Student: Which surface of the target does this nanobody cover?

Tutor: It starts on a loop and the neighbouring strands of a putative Se/S carrier protein-like domain-containing protein from Eubacteriales. All structures and binding effects here are computed, not measured.

Student: The target sequence is: MDCLAVYDSGNYTIKMCRHFEKKGYAFEVISLPCKIAHTGCSYCLKFPEEYKDMVVAESKAMNYPVRYLYRVVKGHLKNTYEKIPL

The starting nanobody is: DVQLVESGGGLVQAGGSLRLSCAASGFTLRYFVMYWGRQAPGKGREWVSGIISAAGTTYYADSVKGRFTISRDNAKNTLYLQMNNLKPEDTALYYCARPNVYNEGSYYWGQGTQVTVSS

Folding the sequences together gives this model.
């Protein structure tokens, strides 16, 4: 299962993506799905759920805390998103 | 356990082509930076190519640009190196590598596959 981490801005998302790339991960910056984007366009970090605790903890340590965390639930034609408490 | 197994090496004439494979197990390949490296006889290891993002951003050493193409098949959890227009100086042991995310500067390596290019 994949997770989406939502930050306060796209710049924070990009900075965290590059942080994890320096460590050797290939996580992805994607547009926040419209189903969970309540205002404006924004970006989120996509990564395997097994790394969710690391992503949340290191984001906080770098002073770019994750604001919302979602699990991507795969469907036949469309995905749904389950909010994960922080 | 993280395991990397290279295959597809062999003897080929100059100007020829080979496709190397790196079968990964113990991790999901697409979520890690992955590299191909090589070591020629009597020389140090050098990086040849890499995939550094989930979107497929790539790196190539100057000596192989335009001749080598790195790719992956996420369904097979396998990394590839397509080598075209091979030259004698490409003769080396080729290996794939994944960073050790818990120990900066260290890597998991495969055993390697030998590529020998004859003139």
């Amino acid at each position: 299962m994949d997770c989406l981490a939502v930050y306060d801005s796209g710049n924070y998302t990009i900075k965290m993506c590059r942080h994890f790339e320096k460590k050797g991960y290939a996580f992805e910056v994607i547009s926040l799905p419209c189903k969970i984007a309540h205002t404006g366009c924004s970006y989120c970090l996509k990564f395997p759920e097994e790394y969710k605790d690391m992503v949340v903890a290191e984001s906080k340590a770098m002073n770019y805390p994750v604001r919302y965390l979602y699990r991507v639930v795969k469907g036949h034609l469309k995905n749904t998103y389950e909010k994960i408490p922080l | 356990d993280v395991q990397l197994v290279e295959s597809g090496g062999g003897l080929v004439q100059a100007g020829g082509s080979l496709r190397l494979s790196c079968a990964a197990s113990g991790f999901t390949l697409r979520y890690f930076v992955m590299y191909w490296g090589r070591q020629a006889p009597g020389k140090g290891r050098e990086w040849v190519s890499g995939i550094i993002s989930a979107a497929g951003t790539t790196y190539y050493a100057d000596s192989v640009k335009g001749r080598f193409t790195i790719s992956r098949d996420n369904a097979k959890n396998t990394l590839y190196l397509q080598m075209n227009n091979l030259k004698p100086e490409d003769t080396a042991l080729y290996y794939c590598a994944r960073p050790n995310v818990y120990n900066e500067g260290s890597y998991y390596w495969g055993q390697g596959t030998q590529v020998t290019v004859s003139s």

How do they meet?

Tutor: Numbering each chain sequentially, without an antibody scheme, binder Y31 and V33 in CDR1 form backbone-to-backbone hydrogen bonds with target A26 and G24. CDR2 and CDR3 also touch that loop.

Student: The first round makes binder mutations R30Y, Y31F and V33I. R30 has a salt bridge to target D2, Y31 hydrogen-bonds to D2 and touches P48, and V33 rests on G24. What happens?

Tutor: The variant ranks worse than the start and has no reliable pose. Losing both polar links to D2 may matter, but the mutations cannot be separated.

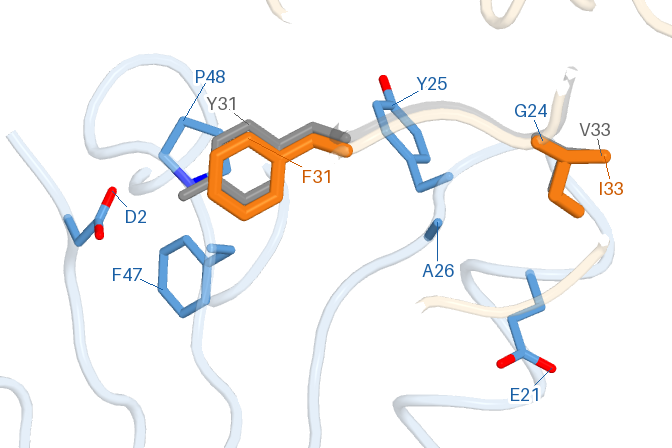
Y31F and V33I near target D2, G24 and P48, with old side chains gray, new ones orange and target residues blue. These views use one predicted model apiece and draw its polar contacts as dashes; the discussion ignores those that don't recur across predictions.

Student: Back on the starting design, what about I52K and T57S in CDR2? I52 grazes target E21, and T57 has no lasting contact.

Tutor: That is a predicted gain, and both carry forward. K52 lies against E21, on a target helix, while S57 stays uninvolved. A positive charge beside glutamate is the likelier explanation.

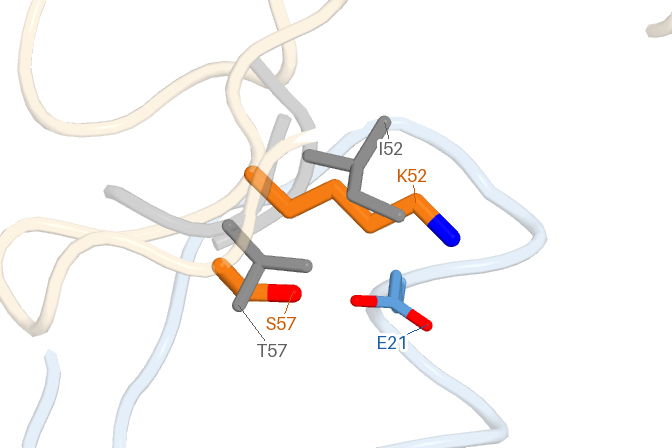
I52K and T57S with target E21.

Student: Next come K52H, at that E21 contact, and V101I in CDR3, where valine covers target G24 and Y25.

Tutor: The pair ranks far worse than the running best. No dependable pose emerges, so lost charge and crowding at the loop are only guesses.

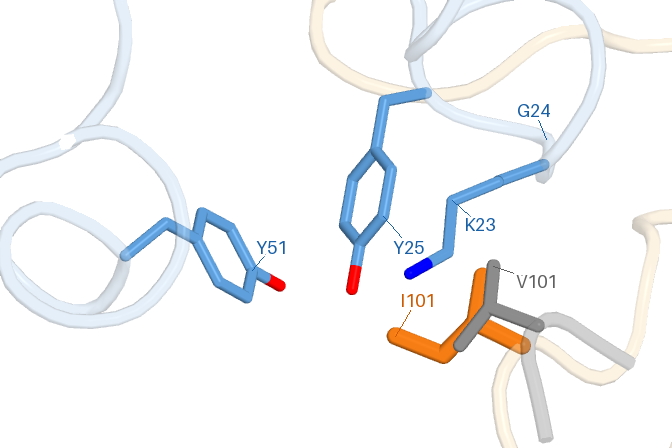
V101I near target G24 and Y25.

Student: And P99Q alone? This CDR3 proline sits against target G24.

Tutor: It is predicted to bind much more weakly, with its placement uncertain. Proline's rigid ring may hold CDR3 in a shape that fits the target loop.

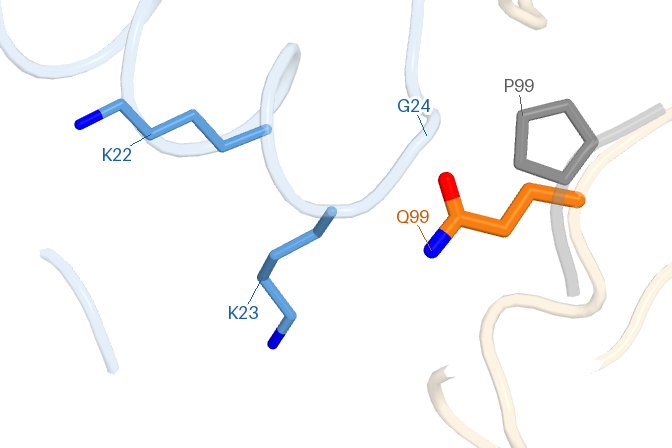
P99Q near target K22, K23 and G24.

Student: R30N and Y31I replace the two side chains bonded to target D2. How do they fare?

Tutor: They bring a predicted loss. N30 only brushes target A26, while I31 keeps the backbone bond and touches P48 and Y51. Those contacts perhaps cannot repay the lost ring and D2 bonds.

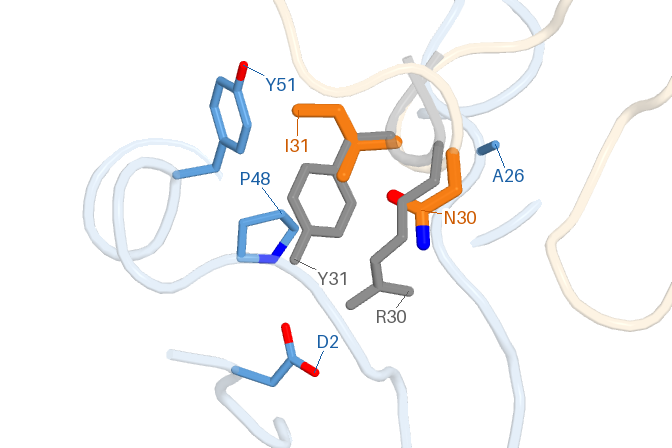
R30N and Y31I near target D2, A26, P48 and Y51.

Student: What of V33L, S53Y and A54S? V33 holds target G24, S53 skims A26 and F27, and A54 meets E28.

Tutor: This variant ranks worse and cannot be placed with confidence. All three side chains grow, so crowding is plausible.

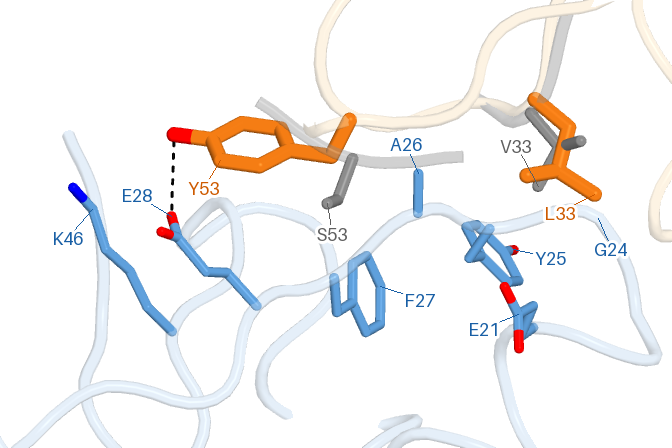
V33L and S53Y near target E21, G24, A26 and F27.

Student: Then R30G and V33I, replacing the arginine paired with target D2 and the valine on G24?

Tutor: Together they are predicted to boost binding, giving a new running best. I33 keeps its backbone bond and spreads over target E21, G24, Y25 and A26, while G30 grazes A26. Binder Y31 trades its D2 bond for contact with Y51, and S53 gains a hydrogen bond to E28. The broader contact may outweigh the lost D2 links.

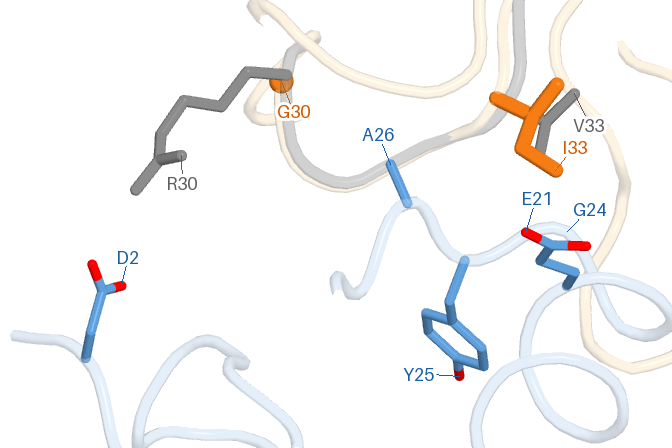
R30G and V33I near target D2, E21, G24, Y25 and A26.

Student: Now I33S and S53R change that isoleucine on the loop and the serine bonded to target E28.

Tutor: The predicted loss is large, and there is no trustworthy pose. Serine offers less nonpolar surface at 33, and arginine may be too long for 53.

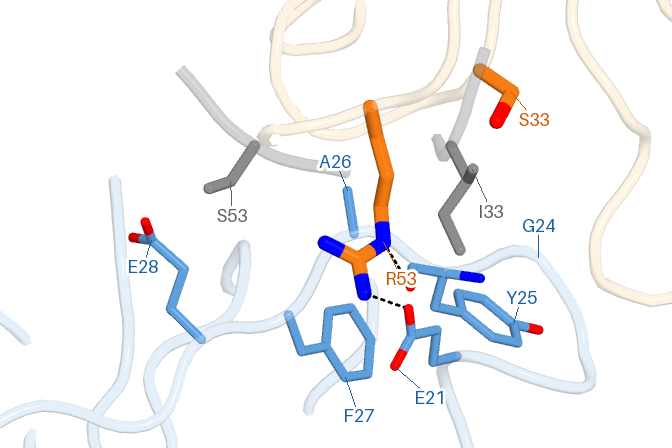
I33S and S53R near target E21, G24 and E28.

Student: How about G30V and K52R? G30 hardly reaches target A26, and K52 now forms a salt bridge with E21.

Tutor: They rank far worse. R52 keeps the bridge and V30 still only grazes A26, but binder S53 loses E28, and Y31 swaps Y51 for D2. Either larger side chain might disturb the neighbouring contacts.

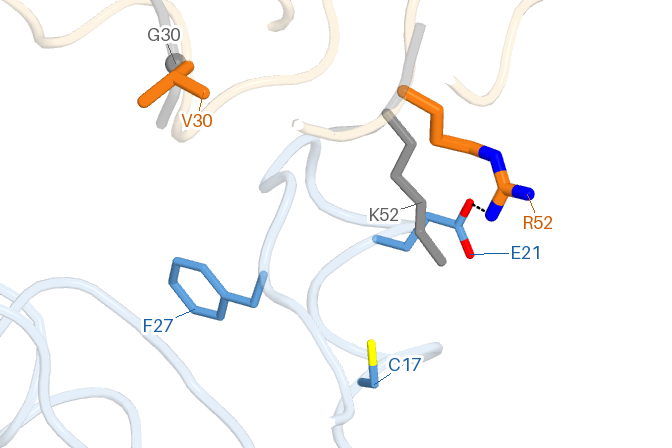
G30V and K52R with target C17, E21 and F27.

Student: The next round combines Y31W, I33V and N100D. Y31 touches target P48, E50 and Y51, hydrogen-bonding to E50. I33 spans E21 and the loop, and N100 brushes K23.

Tutor: This design is predicted to bind more tightly and becomes the running best. W31 keeps the A26 backbone bond and lies across target F27, E28, K46, F47 and P48. V33 retreats to G24, D100 makes no stable contact, and binder S53 loses E28. Tryptophan's broad ring covering the strands probably drives the gain, though this round does not isolate it.

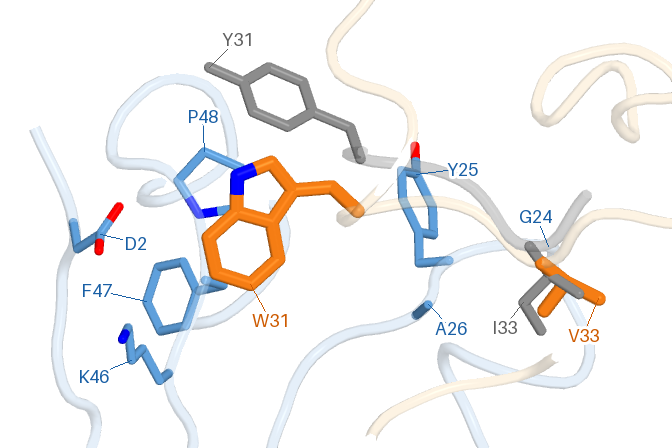
Y31W and I33V near target G24, A26, K46, F47 and P48.

Student: What does S53Y do alone? The serine lightly touches target E21, A26 and F27.

Tutor: It is predicted to diminish binding sharply. Y53 does hydrogen-bond to E21, so the contacts leave the loss unexplained. The ring may be too bulky here.

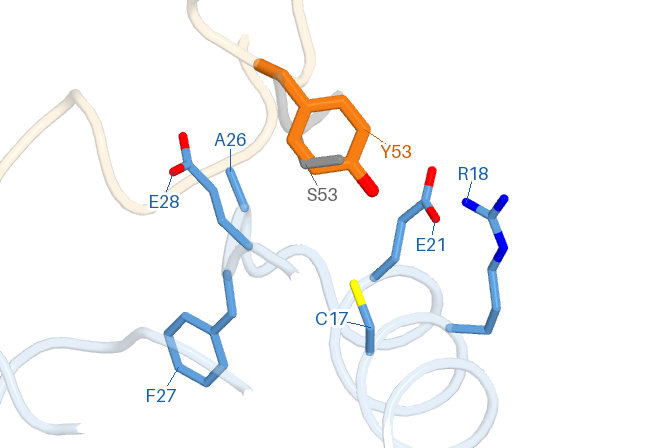
S53Y near target E21, A26 and F27.

Student: And F32Y, where the phenylalanine leans on target Y25?

Tutor: That ranks far worse. The pose shifts, and Y32 hydrogen-bonds to target Y51 instead of resting on Y25. Accommodating the added hydroxyl apparently costs a useful contact between aromatic residues.

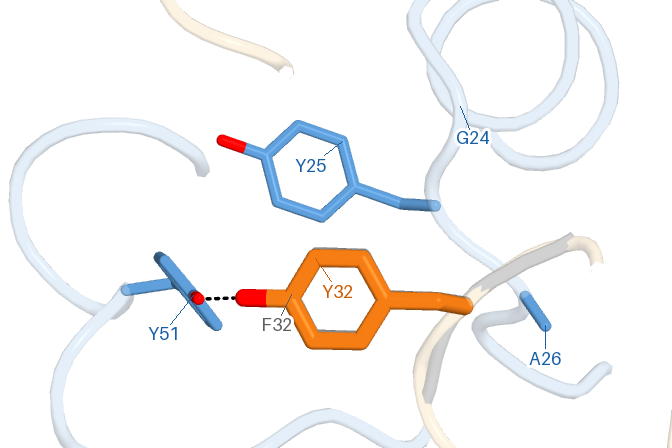
F32Y near target Y25 and Y51.

Student: V101L lengthens the side chain over target G24 and Y25. What follows?

Tutor: A large predicted loss. L101 still touches both, but binder F32 loses its contact with Y25. Positions 32 and 101 share that tyrosine, and leucine may crowd its neighbour out.

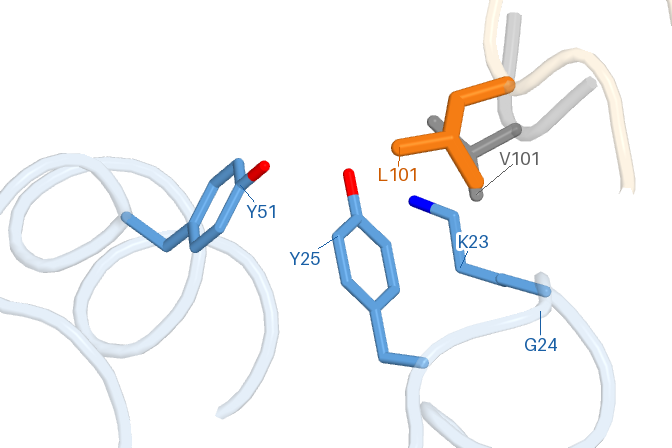
V101L near target G24, Y25 and Y51.

Student: Next are W31Y, K52I and P99R. W31 covers the target strands, K52 pairs with E21, and P99 meets G24.

Tutor: The variant is predicted to bind far more weakly and has no settled pose. A smaller ring, a lost charge and a looser CDR3 could each contribute.

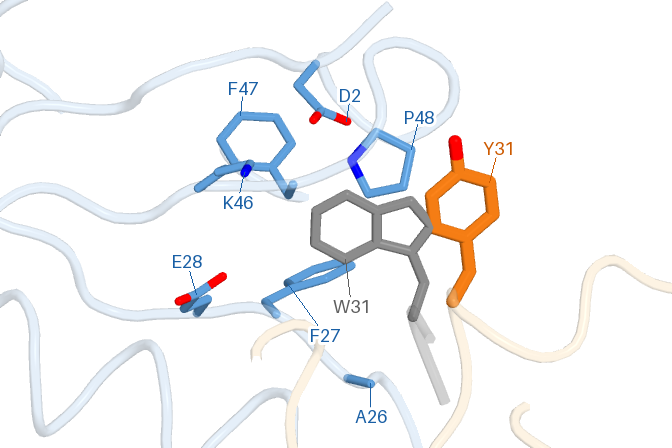
W31Y near target F27, K46, F47 and P48.

Student: What about W31V with F32L, changing the rings on the target strands and on Y25?

Tutor: They rank far worse, with no reliable placement. Smaller aliphatic side chains probably cannot cover the same surface, even though they are hydrophobic.

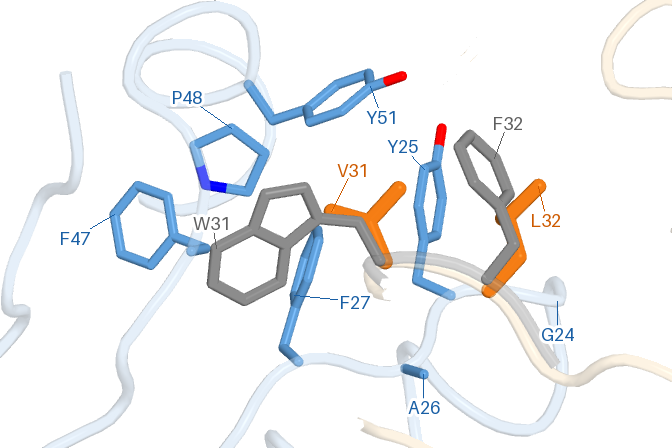
W31V and F32L, laid onto the earlier design's pose, near target Y25, F27 and P48.

Student: W31S, F32M and S53E change those same rings, plus the serine skimming target E21, A26 and F27.

Tutor: Here too the predicted loss is large and the pose uncertain. Both rings are gone, and E53 might also be repelled by target E21.

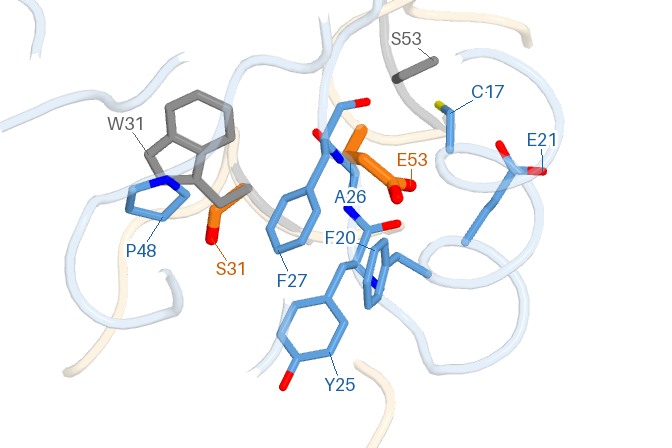
W31S and S53E, laid onto the earlier design's pose, near target E21, F27 and P48.

Student: G30R puts arginine back where glycine just reaches target A26. How does it do?

Tutor: It ranks better and is kept in the running best. R30 now forms a salt bridge with target E28, where the starting arginine paired with D2. That attraction seems to outweigh the like charge of nearby target K46. Since arginine's earlier removal comes paired with V33I, that round never shows that glycine itself helps.

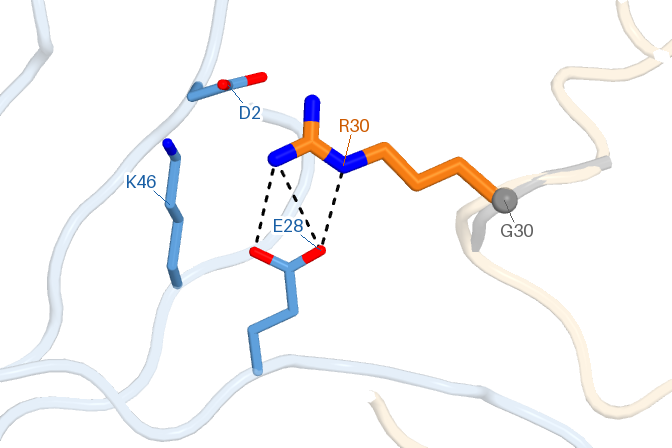
G30R near target D2, E28 and K46.

Student: Then W31N and V33Q? W31 covers the target strands, now including D2, and V33 sits on G24.

Tutor: They are predicted to diminish binding greatly. Both backbone bonds survive, and Q33 adds hydrogen bonds to the backbone of target E21 and Y25. But N31 lies against only P48 and Y51, binder R30 loses its bridge, and K52 no longer rests on E21. The new bonds apparently cannot replace all that.

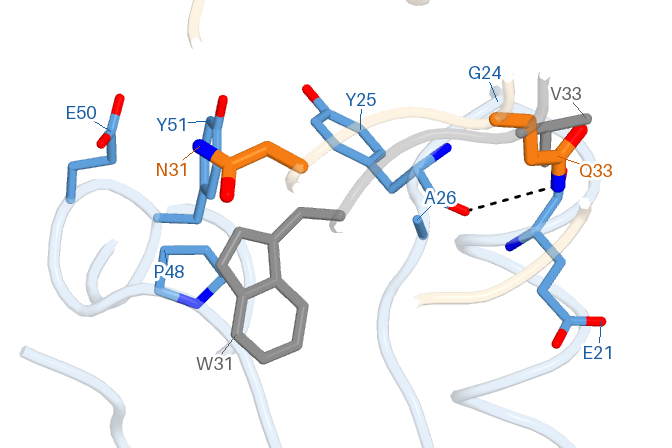
W31N and V33Q near target E21, Y25, P48 and Y51.

Student: And W31R alone, replacing the ring on target D2, F27, E28 and K46 through P48?

Tutor: It ranks far worse and yields no dependable pose. Arginine lacks the broad ring and may be repelled by target K46. This single mutation supports the idea that tryptophan itself matters.

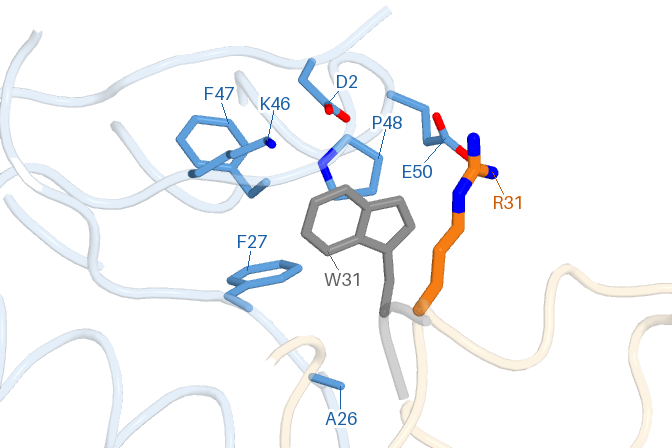
W31R near target D2, F27, K46 and P48.

Student: Which design comes out best overall?

Tutor: The one carrying Y31W, I52K, T57S and N100D, which ranks far better than the start and has a confidently predicted interface. Its sequence is: DVQLVESGGGLVQAGGSLRLSCAASGFTLRWFVMYWGRQAPGKGREWVSGIKSAAGSTYYADSVKGRFTISRDNAKNTLYLQMNNLKPEDTALYYCARPDVYNEGSYYWGQGTQVTVSS

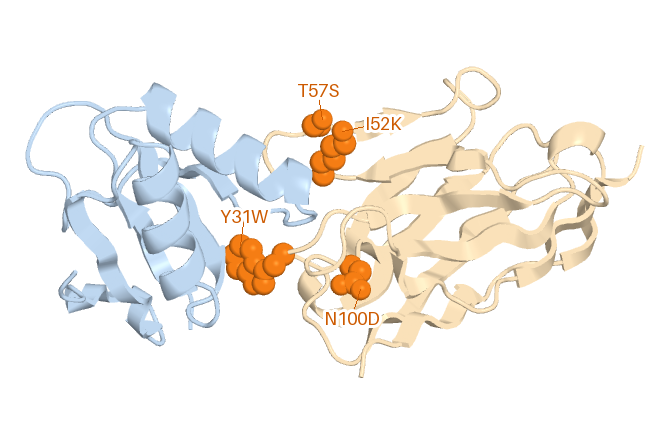
The final complex, with the target pale blue, the binder pale orange and side chains that differ from the start as orange spheres.

Student: So what does this target want from a binder?

Tutor: The predictions favor a CDR1 whose backbone bonds to target G24 and A26, with tryptophan at binder position 31 spread over the strands. They favor a close nonpolar fit around target G24 and Y25, supplied by phenylalanine at 32, valine or possibly isoleucine at 33, proline at 99 and valine at 101. Beside that core, they favor arginine at 30 facing target E28, lysine at 52 facing E21, and a small serine at 53. Binder positions 57 and 100 show no clear role.

They disfavor arginine at 31, tyrosine at 32 or 53, glutamine at 99 and leucine at 101. Smaller residues at 31 also fare poorly, though always alongside other mutations. Above all, they argue against giving up close aromatic contact for an extra hydrogen bond.